# Design review: a nanobody against a Clostridioides cupin

The target is a cupin domain-containing protein from an unclassified Clostridioides.

Target sequence: MVEQIFKLSVPNNERIVKKVISHEDFSYLQIVLNKGDKLAKYLSNANTYITVVRGTLSICLGKQEIHQYNAGILLKIPINTKIDVKNLHDDVLELIVIKVPVS

Starting nanobody, numbered sequentially along the chain: EVQLVESGGGLVQPGGSLRLSCTASGMTIDSYTMGWYRQAPGNQRELAATIHVLDGTNYADSVKGRFTISRDKNTVYLQMNSLKPEDTAVYYCHLDGGRVTGGDSHYWGQGTQVTVSS

Folding the sequences together gives this model.
């Protein structure tokens, strides 16, 4: 077959951070956060694309105030941006995160 | 119950190297951010290095270029090269449990002593 197949984890009410593809050209991650989960704050070192698959993303970028994004939204976040990701809602939050190195 | 156990501390001469290890038990840690903090006598505990599961590593300016944090499964490492007397401290492993409410989800090891002296 010419295609290469990768499997996502099925959300099961547990926290998931899965590196589906880890490659020097880009990374593809599946993230599942339950109500009250967050990722540690970090400073992005790559162009970061976040797709909201399920639930509501609560996110602070740089010095901006918190913003909320429902499923179906894709965010592009440039390199050197402080990123603070949370699930403040009852429904499970599922994200696909693609990181594209600048160099 | 979550336990973080540090090892690899000791006495070393200036310019030497040490490798610290932190092994977690009671949880699988690959979905969490971890780090190394240090506390010299008379000082506050300060960040030395972090490893974020999504975005790699970050270092305090005072150790950048000399220290390297890495992770393999349930063990996080701190490679410390070109050690200086000012690196003398108790080094603590830290895990951020990733919860919004309070600091209730931060886990700390008991610490390992690093002493850099002639």
């Amino acid at each position: 077959m010419v295609e290469q197949i990768f499997k996502l984890s099925v959300p099961n009410n547990e926290r998931i951070v899965k590196k589906v593809i880890s490659h020097e050209d880009f990374s593809y991650l599946q993230i599942v956060l339950n109500k009250g989960d967050k990722l540690a704050k970090y400073l992005s070192n790559a162009n970061t694309y976040i797709t909201v698959v399920r639930g509501t993303l609560s996110i602070c970028l740089g010095k901006q105030e918190i913003h909320q994004y429902n499923a179906g939204i894709l965010l592009k976040i440039p390199i050197n941006t402080k990123i603070d990701v949370k699930n403040l809602h009852d429904d499970v939050l599922e994200l696909i995160v693609i990181k594209v190195p600048v160099s | 119950e979550v336990q973080l156990v540090e090892s690899g501390g000791g006495l070393v001469q200036p310019g030497g190297s040490l490798r610290l290890s932190c092994t977690a038990s009671g949880m699988t840690i690959d979905s969490y951010t971890m780090g190394w903090y240090r506390q010299a006598p008379g000082n506050q505990r300060e960040l030395a290095a972090t490893i974020h599961v999504l975005d790699g590593t970050n270092y305090a300016d005072s150790v950048k270029g000399r220290f390297t944090i890495s992770r393999d499964k349930n063990t996080v490492y701190l490679q410390m090269n070109s050690l200086k007397p000012e690196d003398t401290a108790v080094y603590y492993c830290h895990l951020d449990g990733g919860r919004v409410t309070g600091g209730d989800s931060h886990y700390w090891g008991q610490g390992t002593q690093v002493t850099v002296s002639s």

All structures and binding outcomes here are computational predictions, and none has been measured.

## 1. D96S

Binder Asp96, in CDR3, only grazed target Lys38 and Ala40. The interaction made by the D96S variant was predicted to lose strength against the reference, the starting nanobody, which was kept. No reliable binding pose emerged. Such light contacts did not explain the loss, although the aspartate may have helped shape the loop or complement the nearby positive charge.

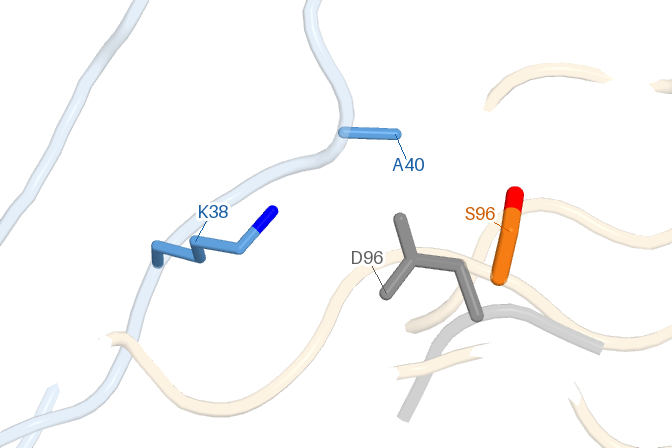
D96S near target Lys38 and Ala40, with the old side chain in gray, the new one in orange and target residues in blue. The close-ups each come from a single predicted structure, whose polar contacts are dashed; the text counts only contacts that most of the models share.

## 2. H52K and L54Y

In CDR2, binder His52 hydrogen-bonded to the backbone of target Ala40 and lay against Ala40 and Tyr42. Binder Leu54 contacted target Leu39 and Tyr42, and its backbone hydrogen-bonded to Lys99. The predicted effect of H52K with L54Y, judged against the reference, was a large reduction in binding, and both were dropped. The complex could not be modeled with confidence. A flexible, charged lysine may be a poor replacement for a ring that both packs and hydrogen-bonds, but this variant could not separate the edits.

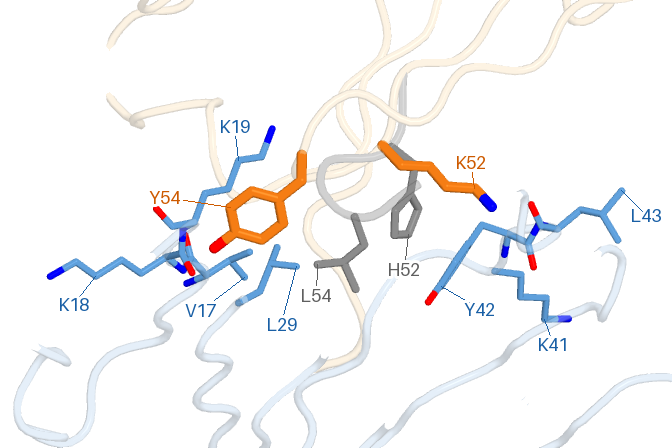
H52K and L54Y overlaid on the reference pose, near target Lys19, Leu29, Lys41 and Tyr42.

## 3. L54Y

L54Y alone replaced the binder leucine that rested on target Leu39 and Tyr42. The substitution was predicted to be about neutral for affinity and was not adopted. Tyrosine reached further, touching target Leu29, Ile31 and Lys99 as well, but the backbone hydrogen bond to Lys99 disappeared. Elsewhere, binder Asp96 settled against target Ala40, and the backbone of binder Gly98 bonded to target Arg15. This largely hydrophobic patch apparently had room for a ring without rewarding it, which pointed to H52K, or the combination, as the problem in variant 2.

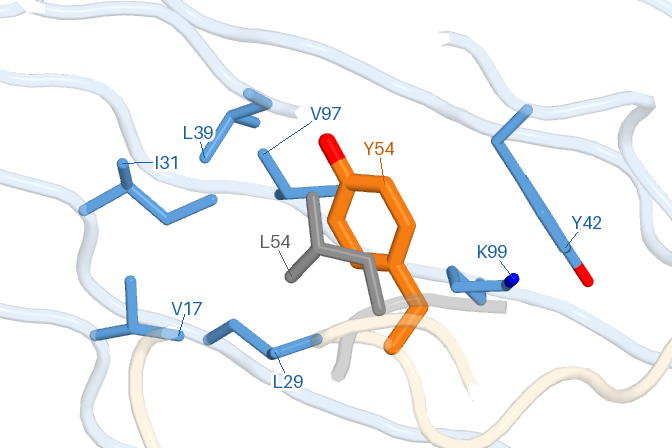
L54Y among target Leu29, Ile31, Leu39, Tyr42 and Lys99.

## 4. L54Q and R99Y

L54Q made the binder's contact with target Leu39 and Tyr42 polar. R99Y removed a CDR3 arginine that formed a salt bridge with target Asp37, hydrogen-bonded to the Lys35 and Gly36 backbones, and lay across Gly36. Modeling suggested that the pair greatly loosened binding versus the reference, and it was discarded. No dependable pose was found. Either an amide on a greasy patch or the loss of the charge pair could have been responsible.

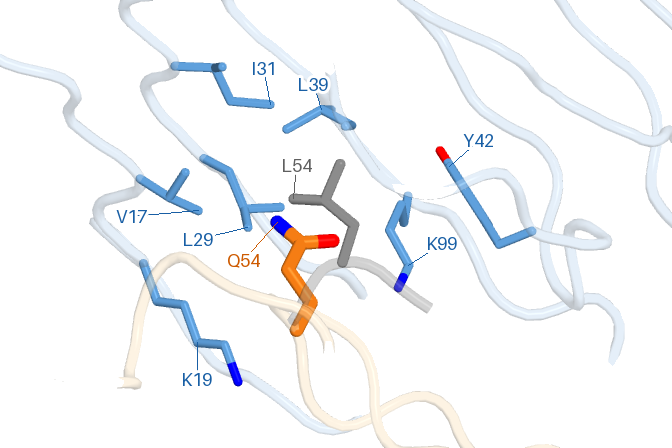
L54Q overlaid on the reference pose, near target Leu29, Ile31, Leu39 and Tyr42.

## 5. R99S

R99S shortened binder Arg99, the partner of target Asp37 and the Lys35–Gly36 backbone. With this edit, predicted binding came out weaker than for the reference, so arginine stayed. The variant had no well-defined pose. Serine has neither the reach nor the charge to engage that loop in the same way, and this single edit suggested that the arginine mattered in its own right.

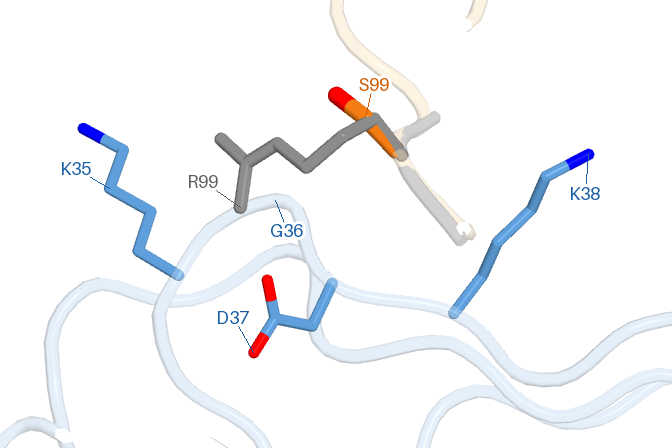
R99S beside target Lys35, Gly36, Asp37 and Lys38.

## 6. T33L and R99Y

T33L enlarged a binder CDR1 residue that sat against target Ala40, while R99Y replaced the arginine paired with target Asp37. The computed outcome was a strongly destabilized complex, and the reference stood. The binder could not be placed reliably. Losing the salt bridge was a plausible cause, so the variant said little about leucine at position 33.

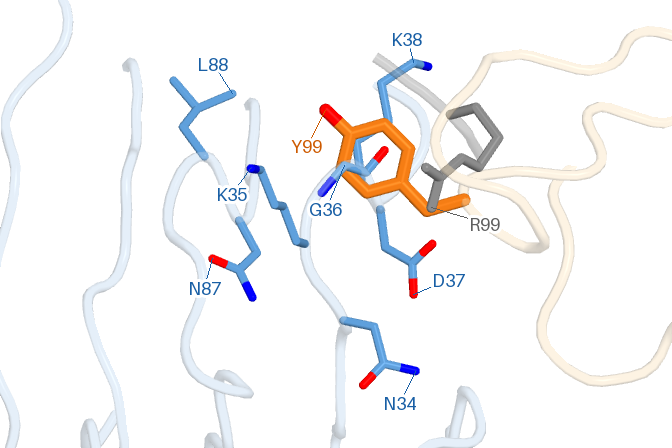
R99Y overlaid on the reference pose, near target Lys35, Gly36, Asp37 and Leu88.

## 7. L54I

L54I moved the branch point of the binder side chain that touched target Leu39 and Tyr42. The variant's interaction was predicted to gain strength over the reference, and it became the new reference. Ile54 kept those contacts and the backbone bond to target Lys99, and added target Ile31. The backbone of binder Asp55 gained a hydrogen bond to target Asn45, and binder Asp96 met target Ala40. Since tyrosine had also reached Ile31 without benefit, the gain probably reflected shape, with a compact branched residue seating CDR2 better.

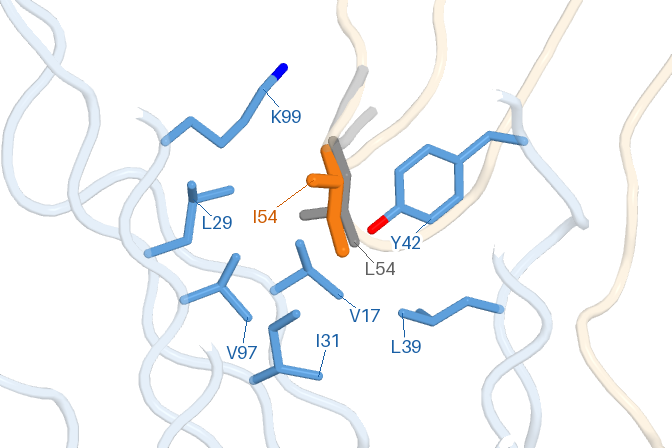
L54I among target Leu29, Ile31, Leu39, Tyr42 and Lys99.

## 8. V53L

V53L lengthened binder Val53, which rested on target Val17. Judged against the Ile54 reference, the predicted effect on binding was a reduction, and valine was retained. Leu53 still touched Val17, and its backbone bonded to target Lys19, but binder His52 and Asp96 both lost their packing against target Ala40. The extra bulk seemed to shift neighboring residues away from the target.

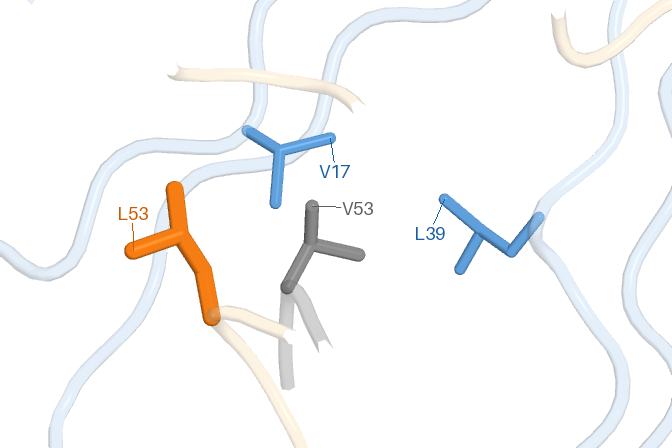
V53L beside target Val17 and Leu39.

## 9. H52W and V53M

H52W enlarged the binder ring that engaged target Ala40 and Tyr42, and V53M extended the side chain on target Val17. Together the substitutions reduced predicted affinity and were set aside. Trp52 touched target Leu39 and Tyr42 but made no hydrogen bond to Ala40, while Met53 only brushed Val17. Binder Ile54 traded target Ile31 and Leu39 for Leu29, and binder Ser31 lost a hydrogen bond to the Val17 backbone. The larger pair probably displaced the loop, though neither edit could be blamed individually.

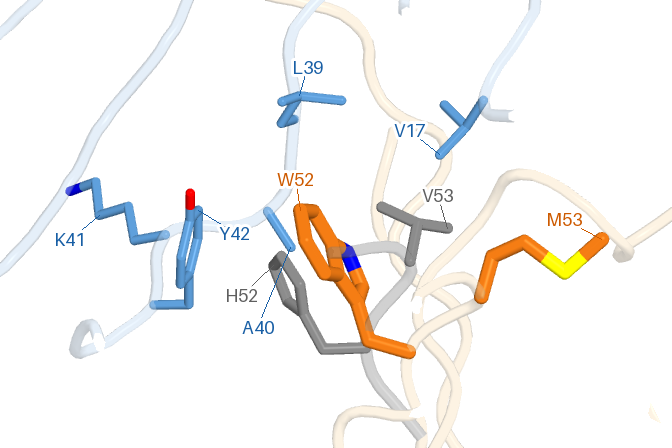
H52W and V53M near target Val17, Leu39, Ala40 and Tyr42.

## 10. G56Q and G98E

Binder Gly56, in CDR2, had no consistent target contact. Binder Gly98, in CDR3, made backbone hydrogen bonds to target Arg15 and the Lys38 backbone. The modeled complex suggested that G56Q with G98E tightened binding, and both were carried into the reference.

Glu98 kept the Lys38 backbone pairing, formed a salt bridge with target Arg15, hydrogen-bonded to the Ala40 backbone, and packed along Arg15, Lys38, Leu39 and Ala40. Gln56 bonded to the target Leu43 backbone and touched Asn45. CDR2 also shifted: Val53 gained target Leu39, Ile54 exchanged Ile31 and Leu39 for Leu29, and Asp55 moved from Tyr42 to Lys19. An acid suited the basic surroundings of position 98, but both new side chains found partners, so the credit could not be divided.

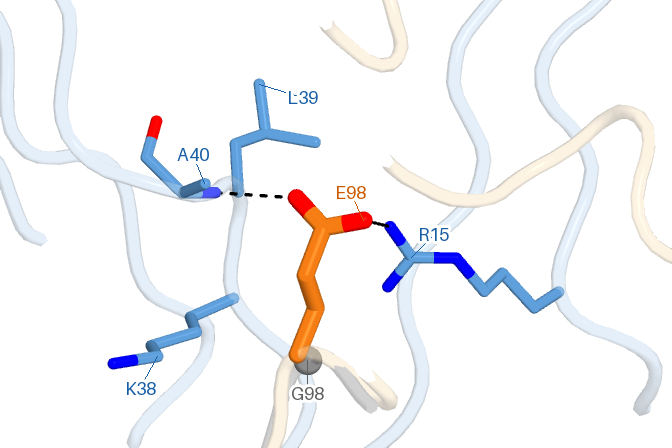
G98E among target Arg15, Lys38, Leu39 and Ala40.

## 11. V53Y and R99Y

Binder Val53 now touched target Val17 and Leu39, with a backbone bond to Lys19, and binder Arg99 still paired with target Asp37. With V53Y and R99Y, binding was predicted to be far weaker than for the reference, and neither was kept. No trustworthy pose was obtained. Crowding at position 53 would agree with variant 8, but the missing arginine could also account for the result.

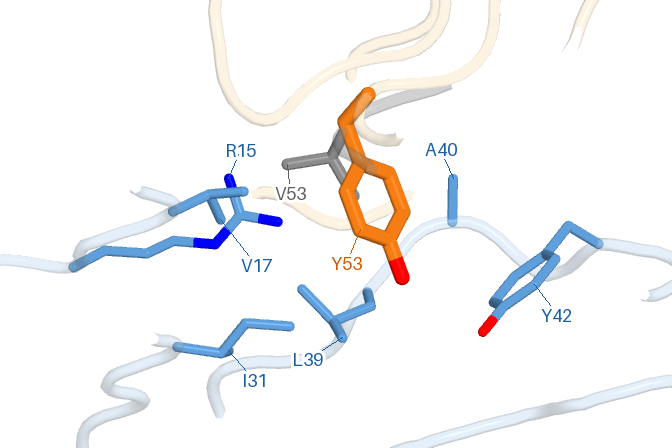
V53Y near target Arg15, Val17, Leu39 and Ala40.

## 12. D30L and I54L

D30L replaced a binder CDR1 residue whose backbone bonded to target Lys19. I54L restored leucine where binder Ile54 contacted target Leu29, Tyr42 and Lys99. The predicted outcome was an essentially unchanged complex, so the reference remained. Leu30 merely skimmed target Val17 and Lys19. Leu54 touched Tyr42 and bonded to Lys99 through its backbone, while binder Gln56 gained a bond to the target Asn45 backbone. Isoleucine's earlier advantage may have depended on its surroundings, or the edits may have offset each other.

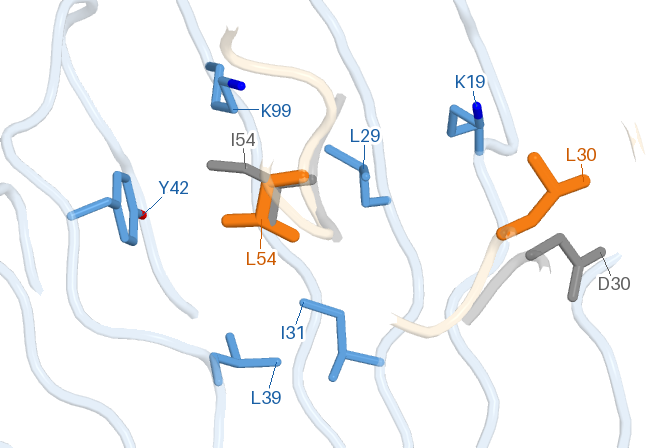
D30L and I54L with target Lys19, Leu29, Tyr42 and Lys99.

## 13. H52V and R99Y

H52V removed the binder ring that lay on target Tyr42 and bonded to the Ala40 backbone, and R99Y removed the partner of target Asp37. This variant's interaction was predicted to lose much of the reference's strength, and it was not taken forward. Its pose was uncertain. Valine cannot make histidine's side-chain hydrogen bond, so polar anchors in both CDR2 and CDR3 were probably lost.

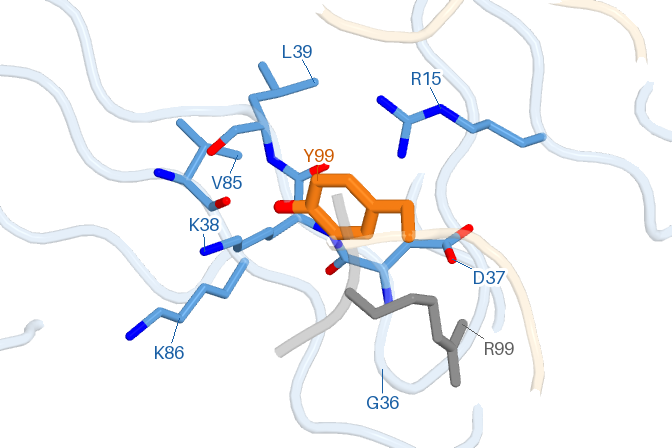
R99Y overlaid on the reference pose, near target Gly36, Asp37, Lys38 and Lys86.

## 14. S31Y and R99Y

Binder Ser31 fitted against target Arg15 and Val17 and hydrogen-bonded to both, while binder Arg99 held target Asp37. The computed effect of S31Y with R99Y was a large reduction in binding, leaving the reference in place. Modeling gave no convincing pose. Tyrosine may have been too big for the serine's site. However, every variant containing R99Y had fared very poorly whatever its companion edit, making R99Y the common suspect, although it was never tested alone.

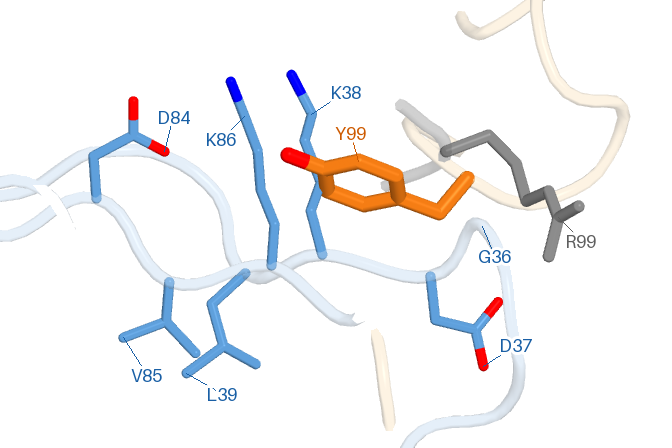
R99Y overlaid on the reference pose, near target Gly36, Asp37, Lys38 and Val85.

## 15. D30S and V53A

Binder Asp30 and Val53 both made backbone hydrogen bonds to target Lys19, and Val53 also touched target Val17 and Leu39. The D30S and V53A substitutions together enhanced predicted affinity and entered the reference. Both backbone bonds survived, and Ala53 kept Val17 while releasing Leu39. Binder Gln56 gained a hydrogen bond to target Lys99 as binder Ile54 stopped packing against it. Less bulk may have let the loops settle more comfortably, consistent with variant 8, but neither edit was tested separately.

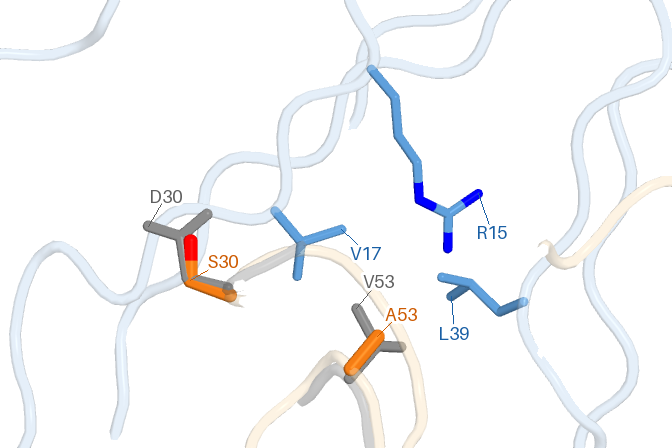
D30S and V53A with target Arg15, Val17 and Leu39.

## 16. A53M

A53M lengthened binder Ala53, which touched target Val17 and bonded through its backbone to Lys19. The model suggested that this greatly loosened binding versus the reference, and alanine stayed. Met53 reached target Val17, Leu39 and Ala40, binder Ile54 regained target Lys99, and binder Glu98 added a salt bridge to target Lys38. An unfavorable approach of binder framework Arg71 to target Lys19 also disappeared. Yet the backbone bonds from binder positions 30 and 53 to Lys19 were lost, as was the Gln56 bond to Lys99. Methionine probably wedged the loops out of position, at a cost the added contacts could not repay.

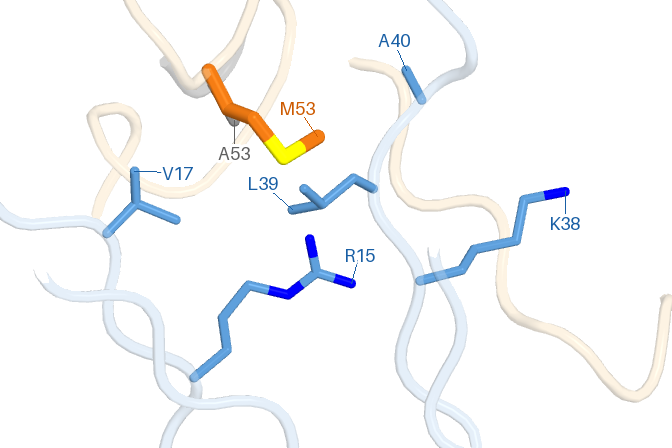
A53M among target Arg15, Val17, Lys38, Leu39 and Ala40.

## 17. A53P and R99Q

A53P altered the binder residue bonded to target Lys19, and R99Q neutralized the binder residue paired with target Asp37. With both edits, predicted binding came out far weaker than for the reference, and they were rejected. No pose could be assigned confidently. Proline could have distorted the CDR2 backbone, and glutamine cannot form a salt bridge, so either may have contributed.

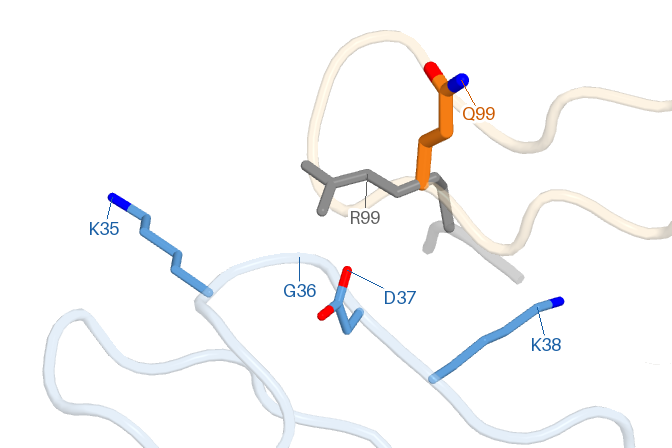
R99Q overlaid on the reference pose, beside target Lys35, Gly36, Asp37 and Lys38.

## What the predictions favor

The best design was variant 15, which carried D30S, V53A, L54I, G56Q and G98E. It had a confidently modeled interface and was predicted to bind far better than the starting nanobody.

Final sequence: EVQLVESGGGLVQPGGSLRLSCTASGMTISSYTMGWYRQAPGNQRELAATIHAIDQTNYADSVKGRFTISRDKNTVYLQMNSLKPEDTAVYYCHLDGERVTGGDSHYWGQGTQVTVSS

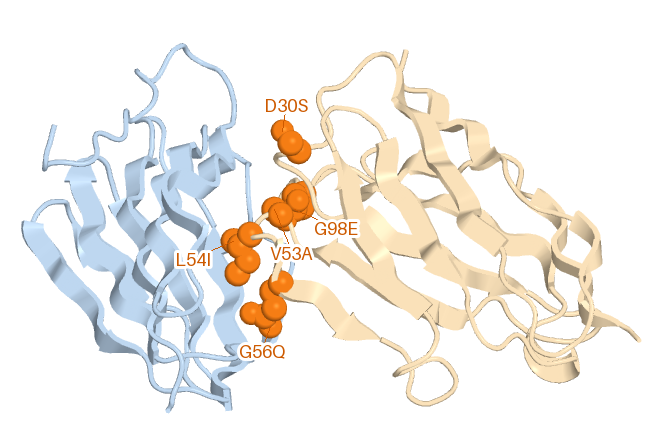
The final complex, with the target in pale blue, the binder in pale orange and the side chains changed from the start as orange spheres.

In CDR3, the predictions favored complementary charges: binder Arg99 against target Asp37 and, as part of a paired edit, binder Glu98 against target Arg15. Backbone pairing from binder Glu98 and Val100 to target Lys38 and Gly36 accompanied them, with Val100 also resting on Lys86 and Leu88. Binder Asp96 was worth keeping despite its sparse contacts.

In CDR2, they favored histidine at 52 for target Ala40 and Tyr42, a small residue at 53 over Val17, and a hydrophobic residue at 54 near Leu29 and Tyr42. Isoleucine did best there, though leucine and tyrosine were tolerated. Binder Asp55 paired with target Lys19, and Gln56 supplied hydrogen bonds to the Leu43 backbone and Lys99. In CDR1, the small polar Ser30 and Ser31 bonded to target Lys19, Arg15 and Val17.

The predictions argued against replacing binder Arg99 or putting long side chains at 53, and no variant that replaced His52 did well, although each carried another edit. Added contact was no guarantee of better predicted binding, especially when it cost existing hydrogen bonds.